User: The target is an ArsR family transcriptional regulator from the Rhizobium/Agrobacterium group, and the starting binder is an antibody Fv.

Target sequence: MKSYTTHWSFDRLEASRVLGVLANPHRLLVLGLLIDEEWDVGRLAKKLKLSQSALSQHLRILRDAHLVSTRRDGQMVYYSSTSPEILHILELLNDDFMPVEERKAVAG

Starting VH (H:) and VL (L:), each numbered sequentially along its chain: VH: EVQLVESGGDLVKPGGSLKLSCAASRFRNSLRWMSWVRQTPDKRLEWVATISRTGGKEYYPDSVKGRFTISRDNAKNTLYLQMSSLRSEDTAMYYCARLNLIGNPYWGQGTSVTVSS VL: DVVMTQTPLSLPVSLGDQASISCRSSQSRLFRLNINRPHWYLQKPGQSPKVLMYKVSILPSGVSDRFSGSGSGTDFTLKISRVEAEDLGVYFCSQDILYPLTFGAGTKLELK

The predicted pose of the binder on its target:
Amino acid sequence: MKSYTTHWSFDRLEASRVLGVLANPHRLLVLGLLIDEEWDVGRLAKKLKLSQSALSQHLRILRDAHLVSTRRDGQMVYYSSTSPEILHILELLNDDFMPVEERKAVAG
Amino acid sequence: EVQLVESGGDLVKPGGSLKLSCAASRFRNSLRWMSWVRQTPDKRLEWVATISRTGGKEYYPDSVKGRFTISRDNAKNTLYLQMSSLRSEDTAMYYCARLNLIGNPYWGQGTSVTVSS
Amino acid sequence: DVVMTQTPLSLPVSLGDQASISCRSSQSRLFRLNINRPHWYLQKPGQSPKVLMYKVSILPSGVSDRFSGSGSGTDFTLKISRVEAEDLGVYFCSQDILYPLTFGAGTKLELK
């Protein structure tokens, strides 16, 4: 008979690695865009107001964590995220955290 | 609570086309991934399409890929399924649904599609 | 594709019986992700399928506590402690994590 040792049974090492990658506002915005659509690097850099080199460093972190994938079409490289865990985390954050605009209105 | 209401089901000849609609009441539907699922006469359930919140991603099983197109109009809180090159095996009750969420899934009441000579 | 296999396909019962329905998935994980959190639906005669239980064992509000769900890995079970007439119909399990989204073939709970 298996004994119950904790109330939470998820793999804390893997979860911590993923959450650490997500602990960055730029990477959260990137994932929020990429979960719903494909984006090329140039458009994504403009959206985030980052240089392409700075964005590339964030994209490398996301690729190494297996949270995004790429597709080539000629000279263009497109990014996307198909990770179900990312969709679920973003839904949770969207449900639980106040919107930036609503938070500004309440605080102001 | 969320209400999903499908419409547009009809009797259609093989090779024909039909566009289904799904209206979401009041909602919060416009910010979620949405799906179509069908139930064939033998009572089996089959997923037929899913669309992301913006419509930027669409997913289909091989059985309908190239023949069915899912779309959405977020201003109207409406989900669509454009069906073409219909076959007798597409005969089913068609439901729209909110699946692949952290919470409770929701289904509509369905609209009937019959493909027959 | 993740195949969801239900057994039995037909389950004749008498009212008051305990009933048990099995759902087995062909795959337990993808990389770091646990994909096996099946949902259960009940389709009563003449009605559309309704969510009975989600994520293995969570009962929605308004669903009788005569229903319970359990399982891990690839093997999952729905139990009814005492079958009532309102429980008759077809039970489906499903997974909605990996594409294609898939359903079991159904288990028809019917009177002997």

Every structure here, and every gain, loss or tie, is a computer estimate and not a laboratory measurement. The first trial combines H:S52→G, H:R53→Y, H:I102→R and L:F31→T. What do the old residues touch, and what happens?

Expert: In CDR-H2, H:S52 hydrogen-bonds to the backbone of target D36, and H:R53 forms a salt bridge with D36. In CDR-H3, H:I102 packs against target H88 and L92, while L:F31 in CDR-L1 packs on target H66. The combination is far less likely to bind, by the model, so the parent sequence stays. No reliable placement emerges, so there are no new contacts to compare. Losing the positive charge facing D36 may contribute, but the four changes cannot be separated.

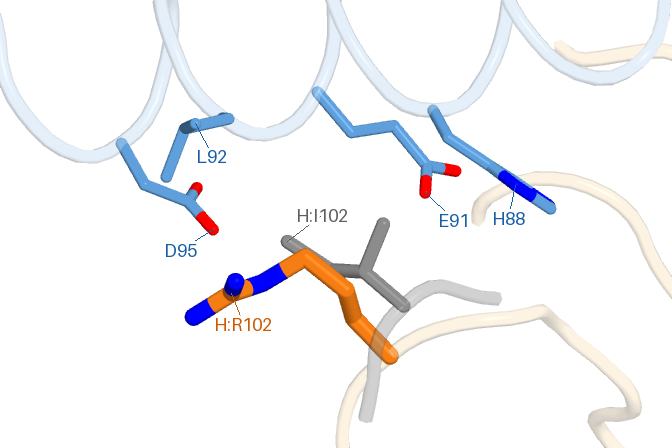
H:I102→R from the first trial, laid onto the parent pose, with the old side chain in gray, the new one in orange and target residues H88, E91, L92 and D95 in blue. Only one of the repeated predictions is pictured each time, with dashes for its possible hydrogen bonds; only those that persist from model to model count as bonds in the text.

User: Next is H:S52→L alone. S52 is the serine that bonds to the backbone of D36. How does leucine do?

Expert: It ranks far lower, and the parent sequence is kept. The model cannot settle on a pose. Leucine's side chain cannot hydrogen-bond, so the serine's link to D36 would be lost, which is a plausible reason for the drop.

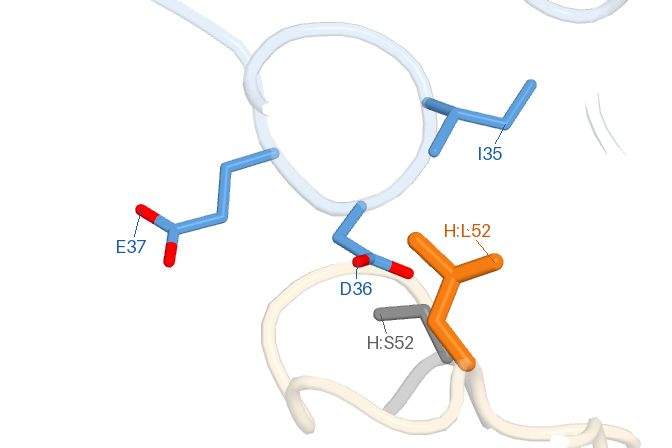
H:S52→L laid onto the parent pose, with target residues I35, D36 and E37.

User: The third trial is H:R32→Y, in CDR-H1. What is the arginine doing there?

Expert: H:R32 forms salt bridges with target E91 and D95. The tyrosine is predicted to impair binding, though not as drastically as the earlier changes, and the parent sequence is unchanged. Y32 makes no lasting contact with the target. Nearby, H:L101 picks up packing on L87, and H:I102 shifts from L92 towards E91. The likely cost is the loss of a positive charge beside two acids.

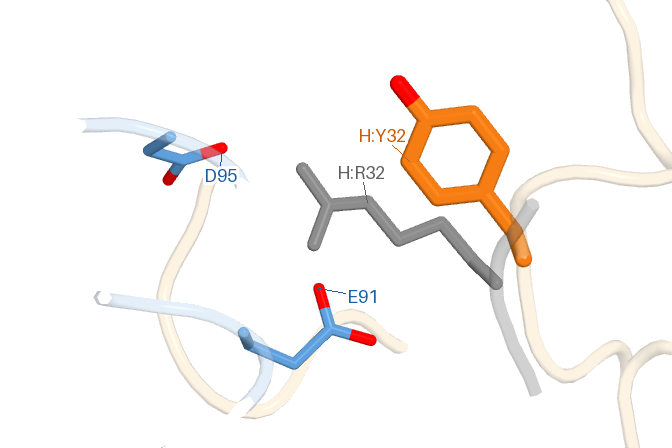
H:R32→Y, with target residues E91 and D95.

User: Now the light chain: L:L33→V, in CDR-L1. The leucine packs on target P84. Does trimming it matter?

Expert: Yes: the model ranks the valine version higher, and it becomes the new parent sequence. V33 packs on target E85 instead of P84. That exchange does not clearly explain the gain; a smaller side chain may simply fit better here.

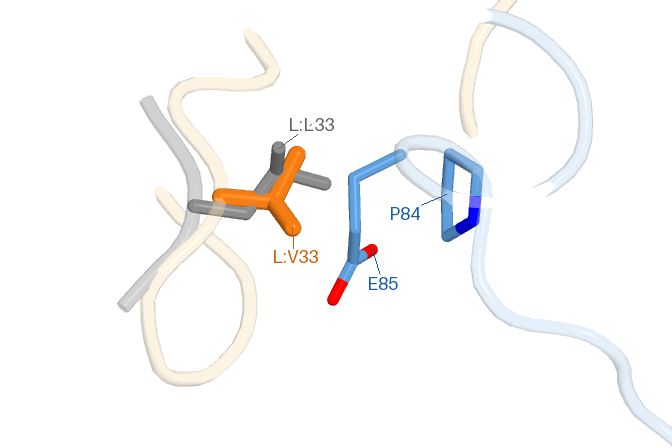
L:L33→V, with target residues P84 and E85.

User: On that new parent, H:S52→R puts a positive charge next to acidic D36. What does the model say?

Expert: Binding is predicted to diminish sharply, so the parent sequence remains the one with S52. Once more there is no trustworthy pose. Since arginine can hydrogen-bond and carries a charge that should suit D36, its size is the likelier problem.

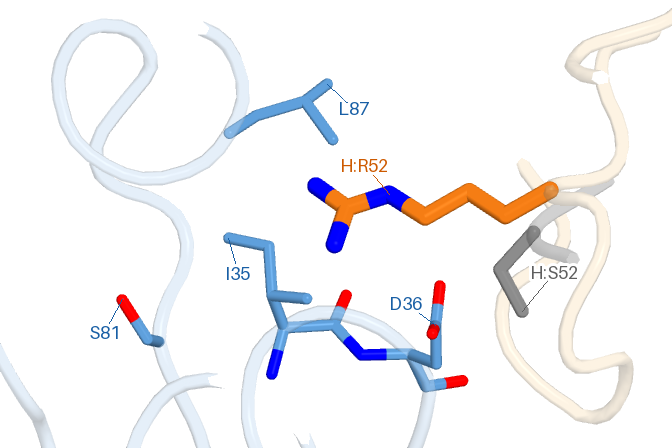
H:S52→R laid onto the parent pose, with target residues I35, D36, S81 and L87.

User: The sixth trial changes four residues: H:S30→N, H:L101→Y, L:F31→K and L:I97→Y. What do they replace?

Expert: H:S30 hydrogen-bonds to target N94, H:L101 packs on E91, L:F31 on H66 and L:I97 on P84. Together the substitutions are far less likely to bind, by the model, and the parent sequence holds. N30 has no stable contact, Y101 only grazes H88, and K31 keeps a slight touch on H66. Y97 packs on H88 rather than P84, and H:T54 gains packing on E37. Weaker contacts at several positions may explain the fall, but no single change can be blamed.

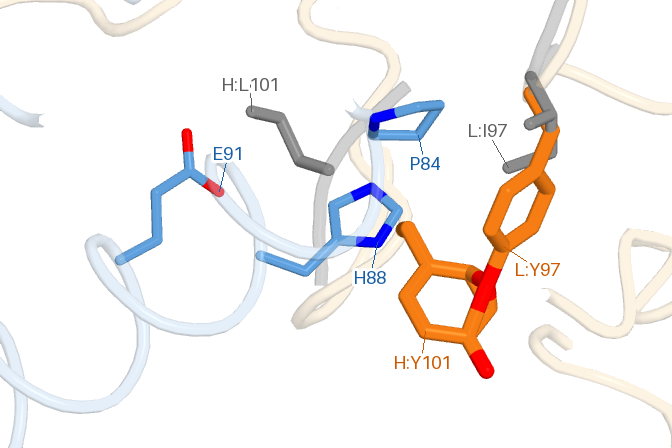
H:L101→Y and L:I97→Y, with target residues P84, H88 and E91.

User: Then H:K57→Q, in CDR-H2. What does the lysine hold?

Expert: Its side chain hydrogen-bonds to the backbone of target L34, I35 and S81 and packs on I35, D36 and E37. Its own backbone also bonds to that of D36. With glutamine the design ranks far lower, and the parent sequence stands. The pose is too uncertain to read. Glutamine is neutral and shorter, a poor match for a site containing D36 and E37.

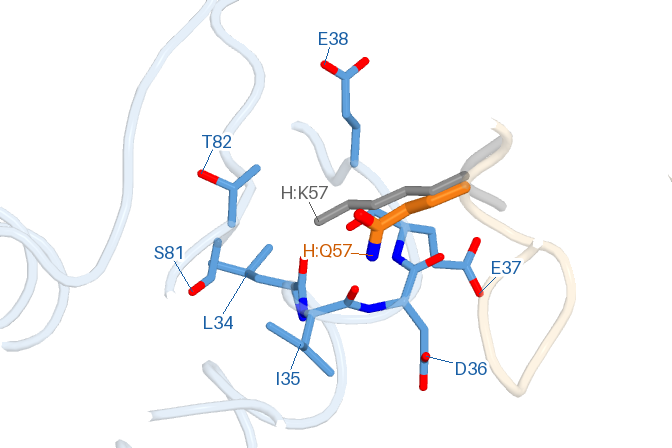
H:K57→Q laid onto the parent pose, with target residues L34, I35, D36, E37, E38, S81 and T82.

User: H:K57→R keeps the charge. Is that enough?

Expert: Not according to the prediction, which has binding impaired, though less severely than with glutamine. The parent sequence keeps its lysine. R57 retains the backbone bond to D36 and packing on D36 and E37, and it bonds to S80. It loses the bonds to the backbone of L34, I35 and S81, along with the packing on I35. Positive charge alone seems insufficient; the bulkier arginine head probably fits less well.

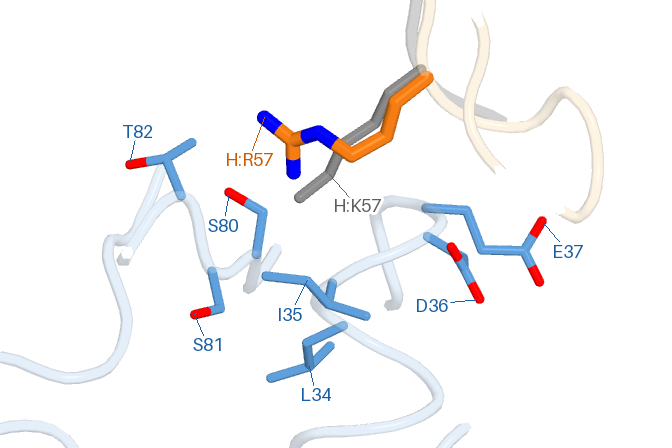
H:K57→R, with target residues L34, I35, D36, E37, S80, S81 and T82.

User: The ninth trial joins H:R32→Y and H:K57→R with H:L101→R and L:R32→S. What does the light-chain arginine contribute?

Expert: L:R32, in CDR-L1, forms salt bridges with target E14 and E85, packs on E14 and V18, and bonds to the backbone of A65. H:R32, H:K57 and H:L101 have the contacts already described. The set is predicted to diminish binding greatly, so the parent sequence is retained. No dependable pose results. H:R32→Y and H:K57→R each rank lower alone, and removing the charge of L:R32 may add to the loss, but its share is unknown.

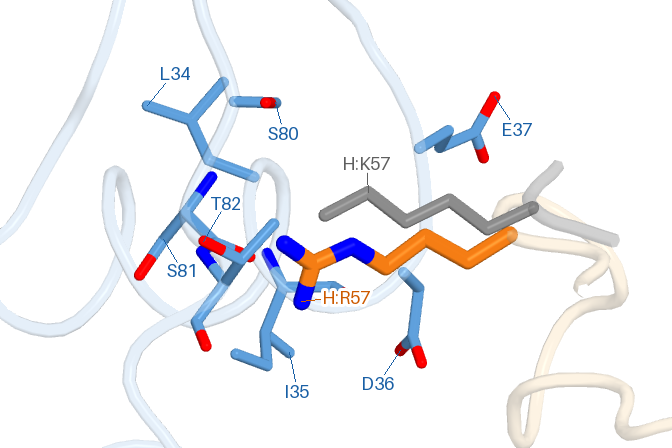
H:K57→R from the ninth trial, laid onto the parent pose, with target residues L34, I35, D36, E37, S80, S81 and T82.

User: Another group: H:S52→L, H:R53→G, H:K57→R and L:R32→S. Three of these lie in CDR-H2, around D36. The outcome?

Expert: A steep drop in the ranking, leaving the parent sequence in place. The complex has no clear modelled arrangement. The group removes the serine's hydrogen bond and two arginine charges that face target acids, which probably hurts, although the parts cannot be weighed separately.

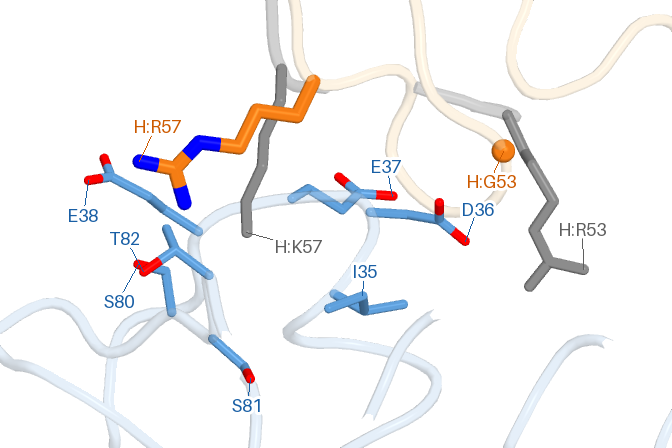
H:K57→R and H:R53→G laid onto the parent pose, with target residues I35, D36, E37, E38, S80, S81 and T82.

User: H:R53→N tests that arginine by itself. It has a salt bridge, packing and a backbone bond, all with D36. What survives?

Expert: Only the backbone bond. The asparagine version is far less likely to bind, by the model, and the parent sequence is not replaced. The whole pose also shifts. Asparagine is polar but uncharged, so the missing salt bridge is a reasonable explanation.

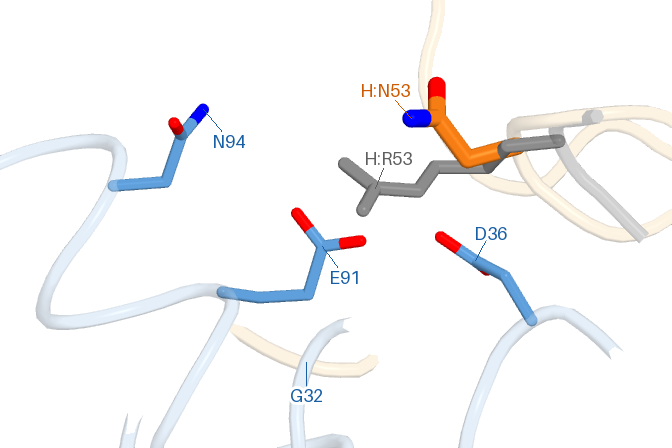
H:R53→N, with target residues G32, D36, E91 and N94.

User: Trial twelve combines H:R32→S, H:T54→N, H:Y59→Q and H:L101→H. What are the old contacts?

Expert: H:R32 has its salt bridges with E91 and D95. H:T54 bonds to the backbone of D36 and packs on it, H:Y59 only brushes T82, and H:L101 packs on E91. The combination is predicted to improve binding, and it becomes the new parent sequence.

S32 and Q59 have no steady contact, N54 bonds to E37, and H101 still packs on E91. H:N100 now bonds to H88 through both backbone and side chain, and the backbone of H:I102 bonds to E91. H:W33 loses its packing on I35. The new CDR-H3 bonds may outweigh the lost salt bridges, but no one substitution earns the credit.

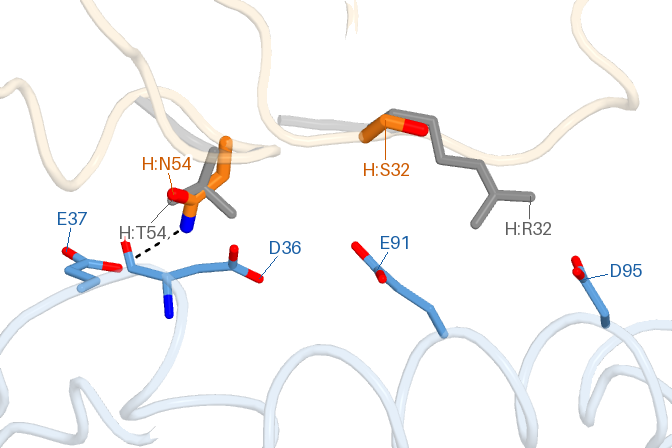
H:T54→N and H:R32→S, with target residues D36, E37, E91 and D95.

User: H:N100→Q keeps the amide and lengthens the side chain. N100 is the residue bonded to H88. Does the extra length matter?

Expert: A great deal: this version ranks far lower, and the parent sequence keeps N100. No credible pose is found. As the chemical group is the same, the added length is the likely difficulty.

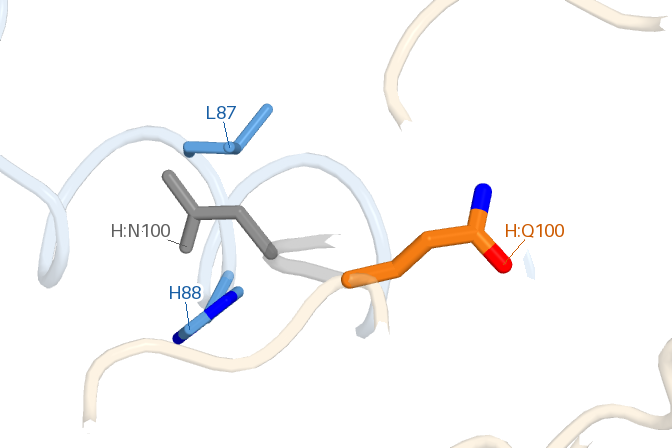
H:N100→Q, with target residues L87 and H88.

User: H:I102→F, also in CDR-H3, swaps one hydrophobic residue for a larger aromatic one. The isoleucine packs on H88 and E91, and its backbone bonds to E91. And the result?

Expert: Binding is predicted to be impaired, so the parent sequence continues with isoleucine. F102 packs on H88, E91 and L92, and H:S32 and H:H101 gain bonds to E91. However, H:R53 loses its salt bridge and packing with D36, and the backbone of H:N100 lets go of H88. The larger ring may gain local packing at the expense of contacts elsewhere.

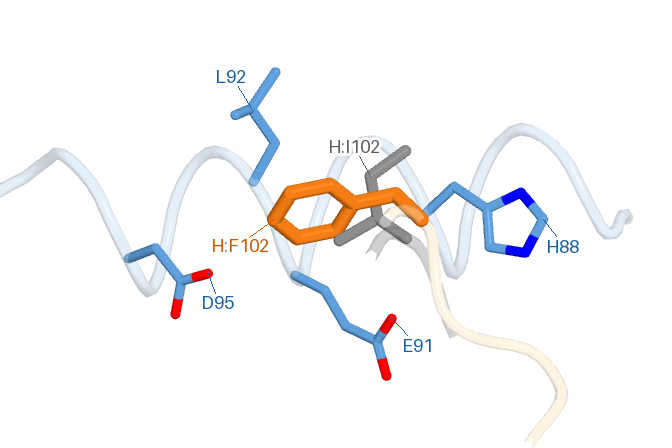
H:I102→F, with target residues H88, E91, L92 and D95.

User: H:R53→G strips that arginine's side chain away entirely. What follows?

Expert: The model considers binding much less likely, and the parent sequence is unaltered. No firm pose is available. Glycine cannot supply the charge that pairs with D36, which fits the result for asparagine.

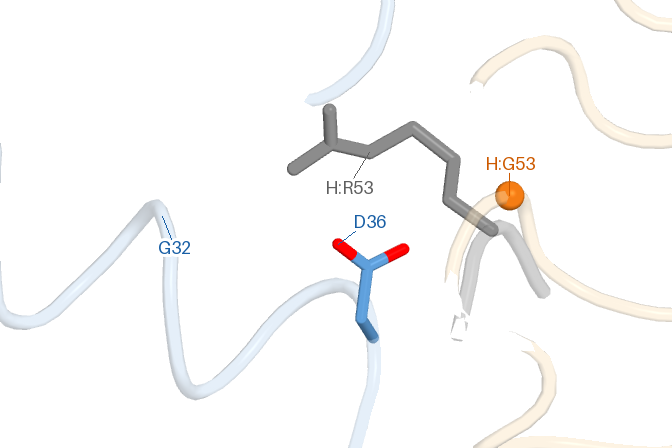
H:R53→G laid onto the parent pose, with target residues G32 and D36.

User: L:V33→T is a change of similar size but greater polarity. V33 packs on E85. Better or worse?

Expert: Neither: the two rank about level, so the parent sequence keeps valine. T33 packs on P84 and hydrogen-bonds to E85. The new bond brings no predicted advantage, and this position appears to tolerate either small side chain.

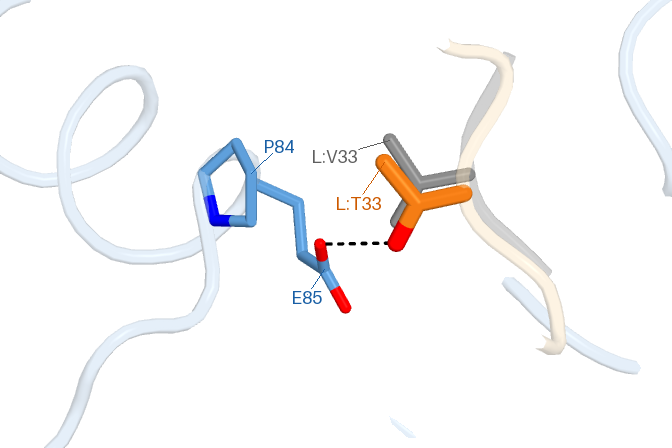
L:V33→T, with target residues P84 and E85.

User: H:S52→P returns to the serine that bonds to the backbone of D36. How does proline fare?

Expert: It ranks far below the parent sequence, which therefore stays. The predicted complex is again unresolved. Proline's side chain cannot hydrogen-bond, so the loss of the serine's bond is a likely factor.

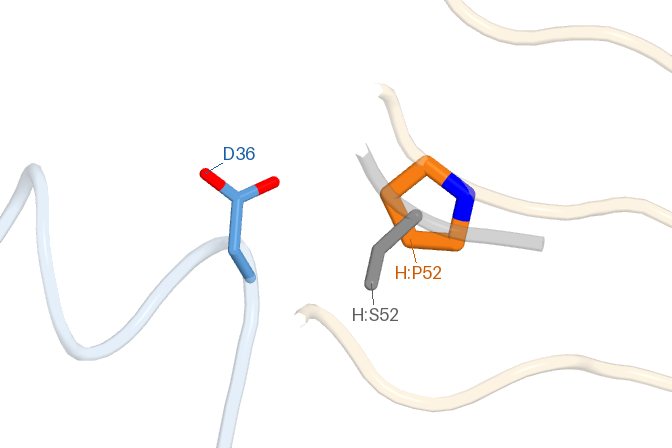
H:S52→P laid onto the parent pose, with target residue D36.

User: H:N54→G removes the side chain that bonds to E37. What changes?

Expert: The glycine version is less likely to bind, by the model, and the parent sequence stands. G54 makes a backbone bond to D36, and H:S52 gains a bond to D36. Against that, the E37 bond goes, H:W33 loses its bond to D36, and H:R53 loses its salt bridge and packing there. Without a polar side chain at 54, this acidic patch seems less well held.

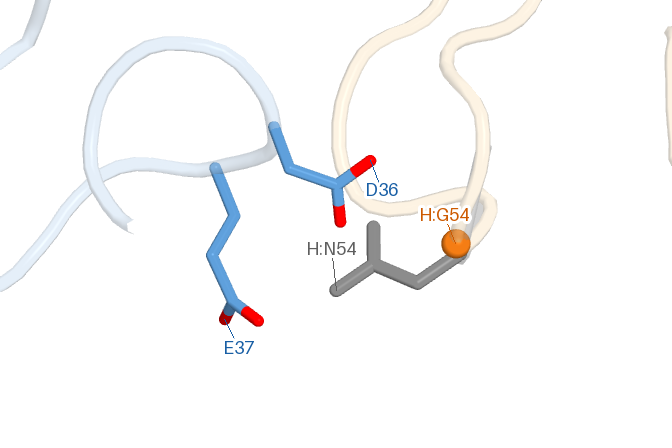
H:N54→G, with target residues D36 and E37.

User: Which design finishes best, and what does this target want from a binder?

Expert: The best is the parent sequence from trial twelve, carrying L:L33→V, H:R32→S, H:T54→N, H:Y59→Q and H:L101→H. It ranks far above the start, with a confidently predicted interface, though whether it really binds is unknown.

Final VH and VL: VH: EVQLVESGGDLVKPGGSLKLSCAASRFRNSLSWMSWVRQTPDKRLEWVATISRNGGKEQYPDSVKGRFTISRDNAKNTLYLQMSSLRSEDTAMYYCARLNHIGNPYWGQGTSVTVSS VL: DVVMTQTPLSLPVSLGDQASISCRSSQSRLFRVNINRPHWYLQKPGQSPKVLMYKVSILPSGVSDRFSGSGSGTDFTLKISRVEAEDLGVYFCSQDILYPLTFGAGTKLELK

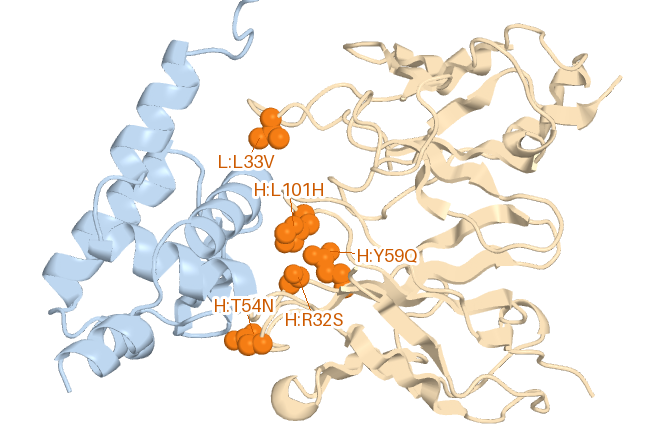
The whole final complex, with the target in pale blue, the binder in pale orange and the side chains that differ from the start as orange spheres.

The predictions favor a CDR-H2 built around target D36 and E37. Position H:52 wants a small side chain that can hydrogen-bond: leucine, arginine and proline each fail there. H:R53 should keep its positive charge, since asparagine and glycine both fall far behind. H:K57 should stay lysine, as arginine ranks lower and glutamine much lower. At H:54, asparagine beats glycine, but its advantage over threonine is untested in isolation.

In CDR-H3, N100 suits H88 and should not be lengthened to glutamine, while I102 is preferred to the bulkier phenylalanine. Histidine at H:101 belongs to a successful group, so its own value is unclear. So is that of serine at H:32: tyrosine there ranks below arginine, yet serine appears in the improved combination.

On the light chain, a small side chain suits L:33, where valine outranks leucine and threonine matches valine. L:R32 faces E14 and E85, so keeping its positive charge looks prudent, though it is replaced only within groups that do badly. The same doubt covers L:F31, which packs on H66, and L:I97, which packs on P84.

Above all, avoid giving up the positive charge opposite D36, or assuming that any positive residue will do: shape appears to matter as much as charge.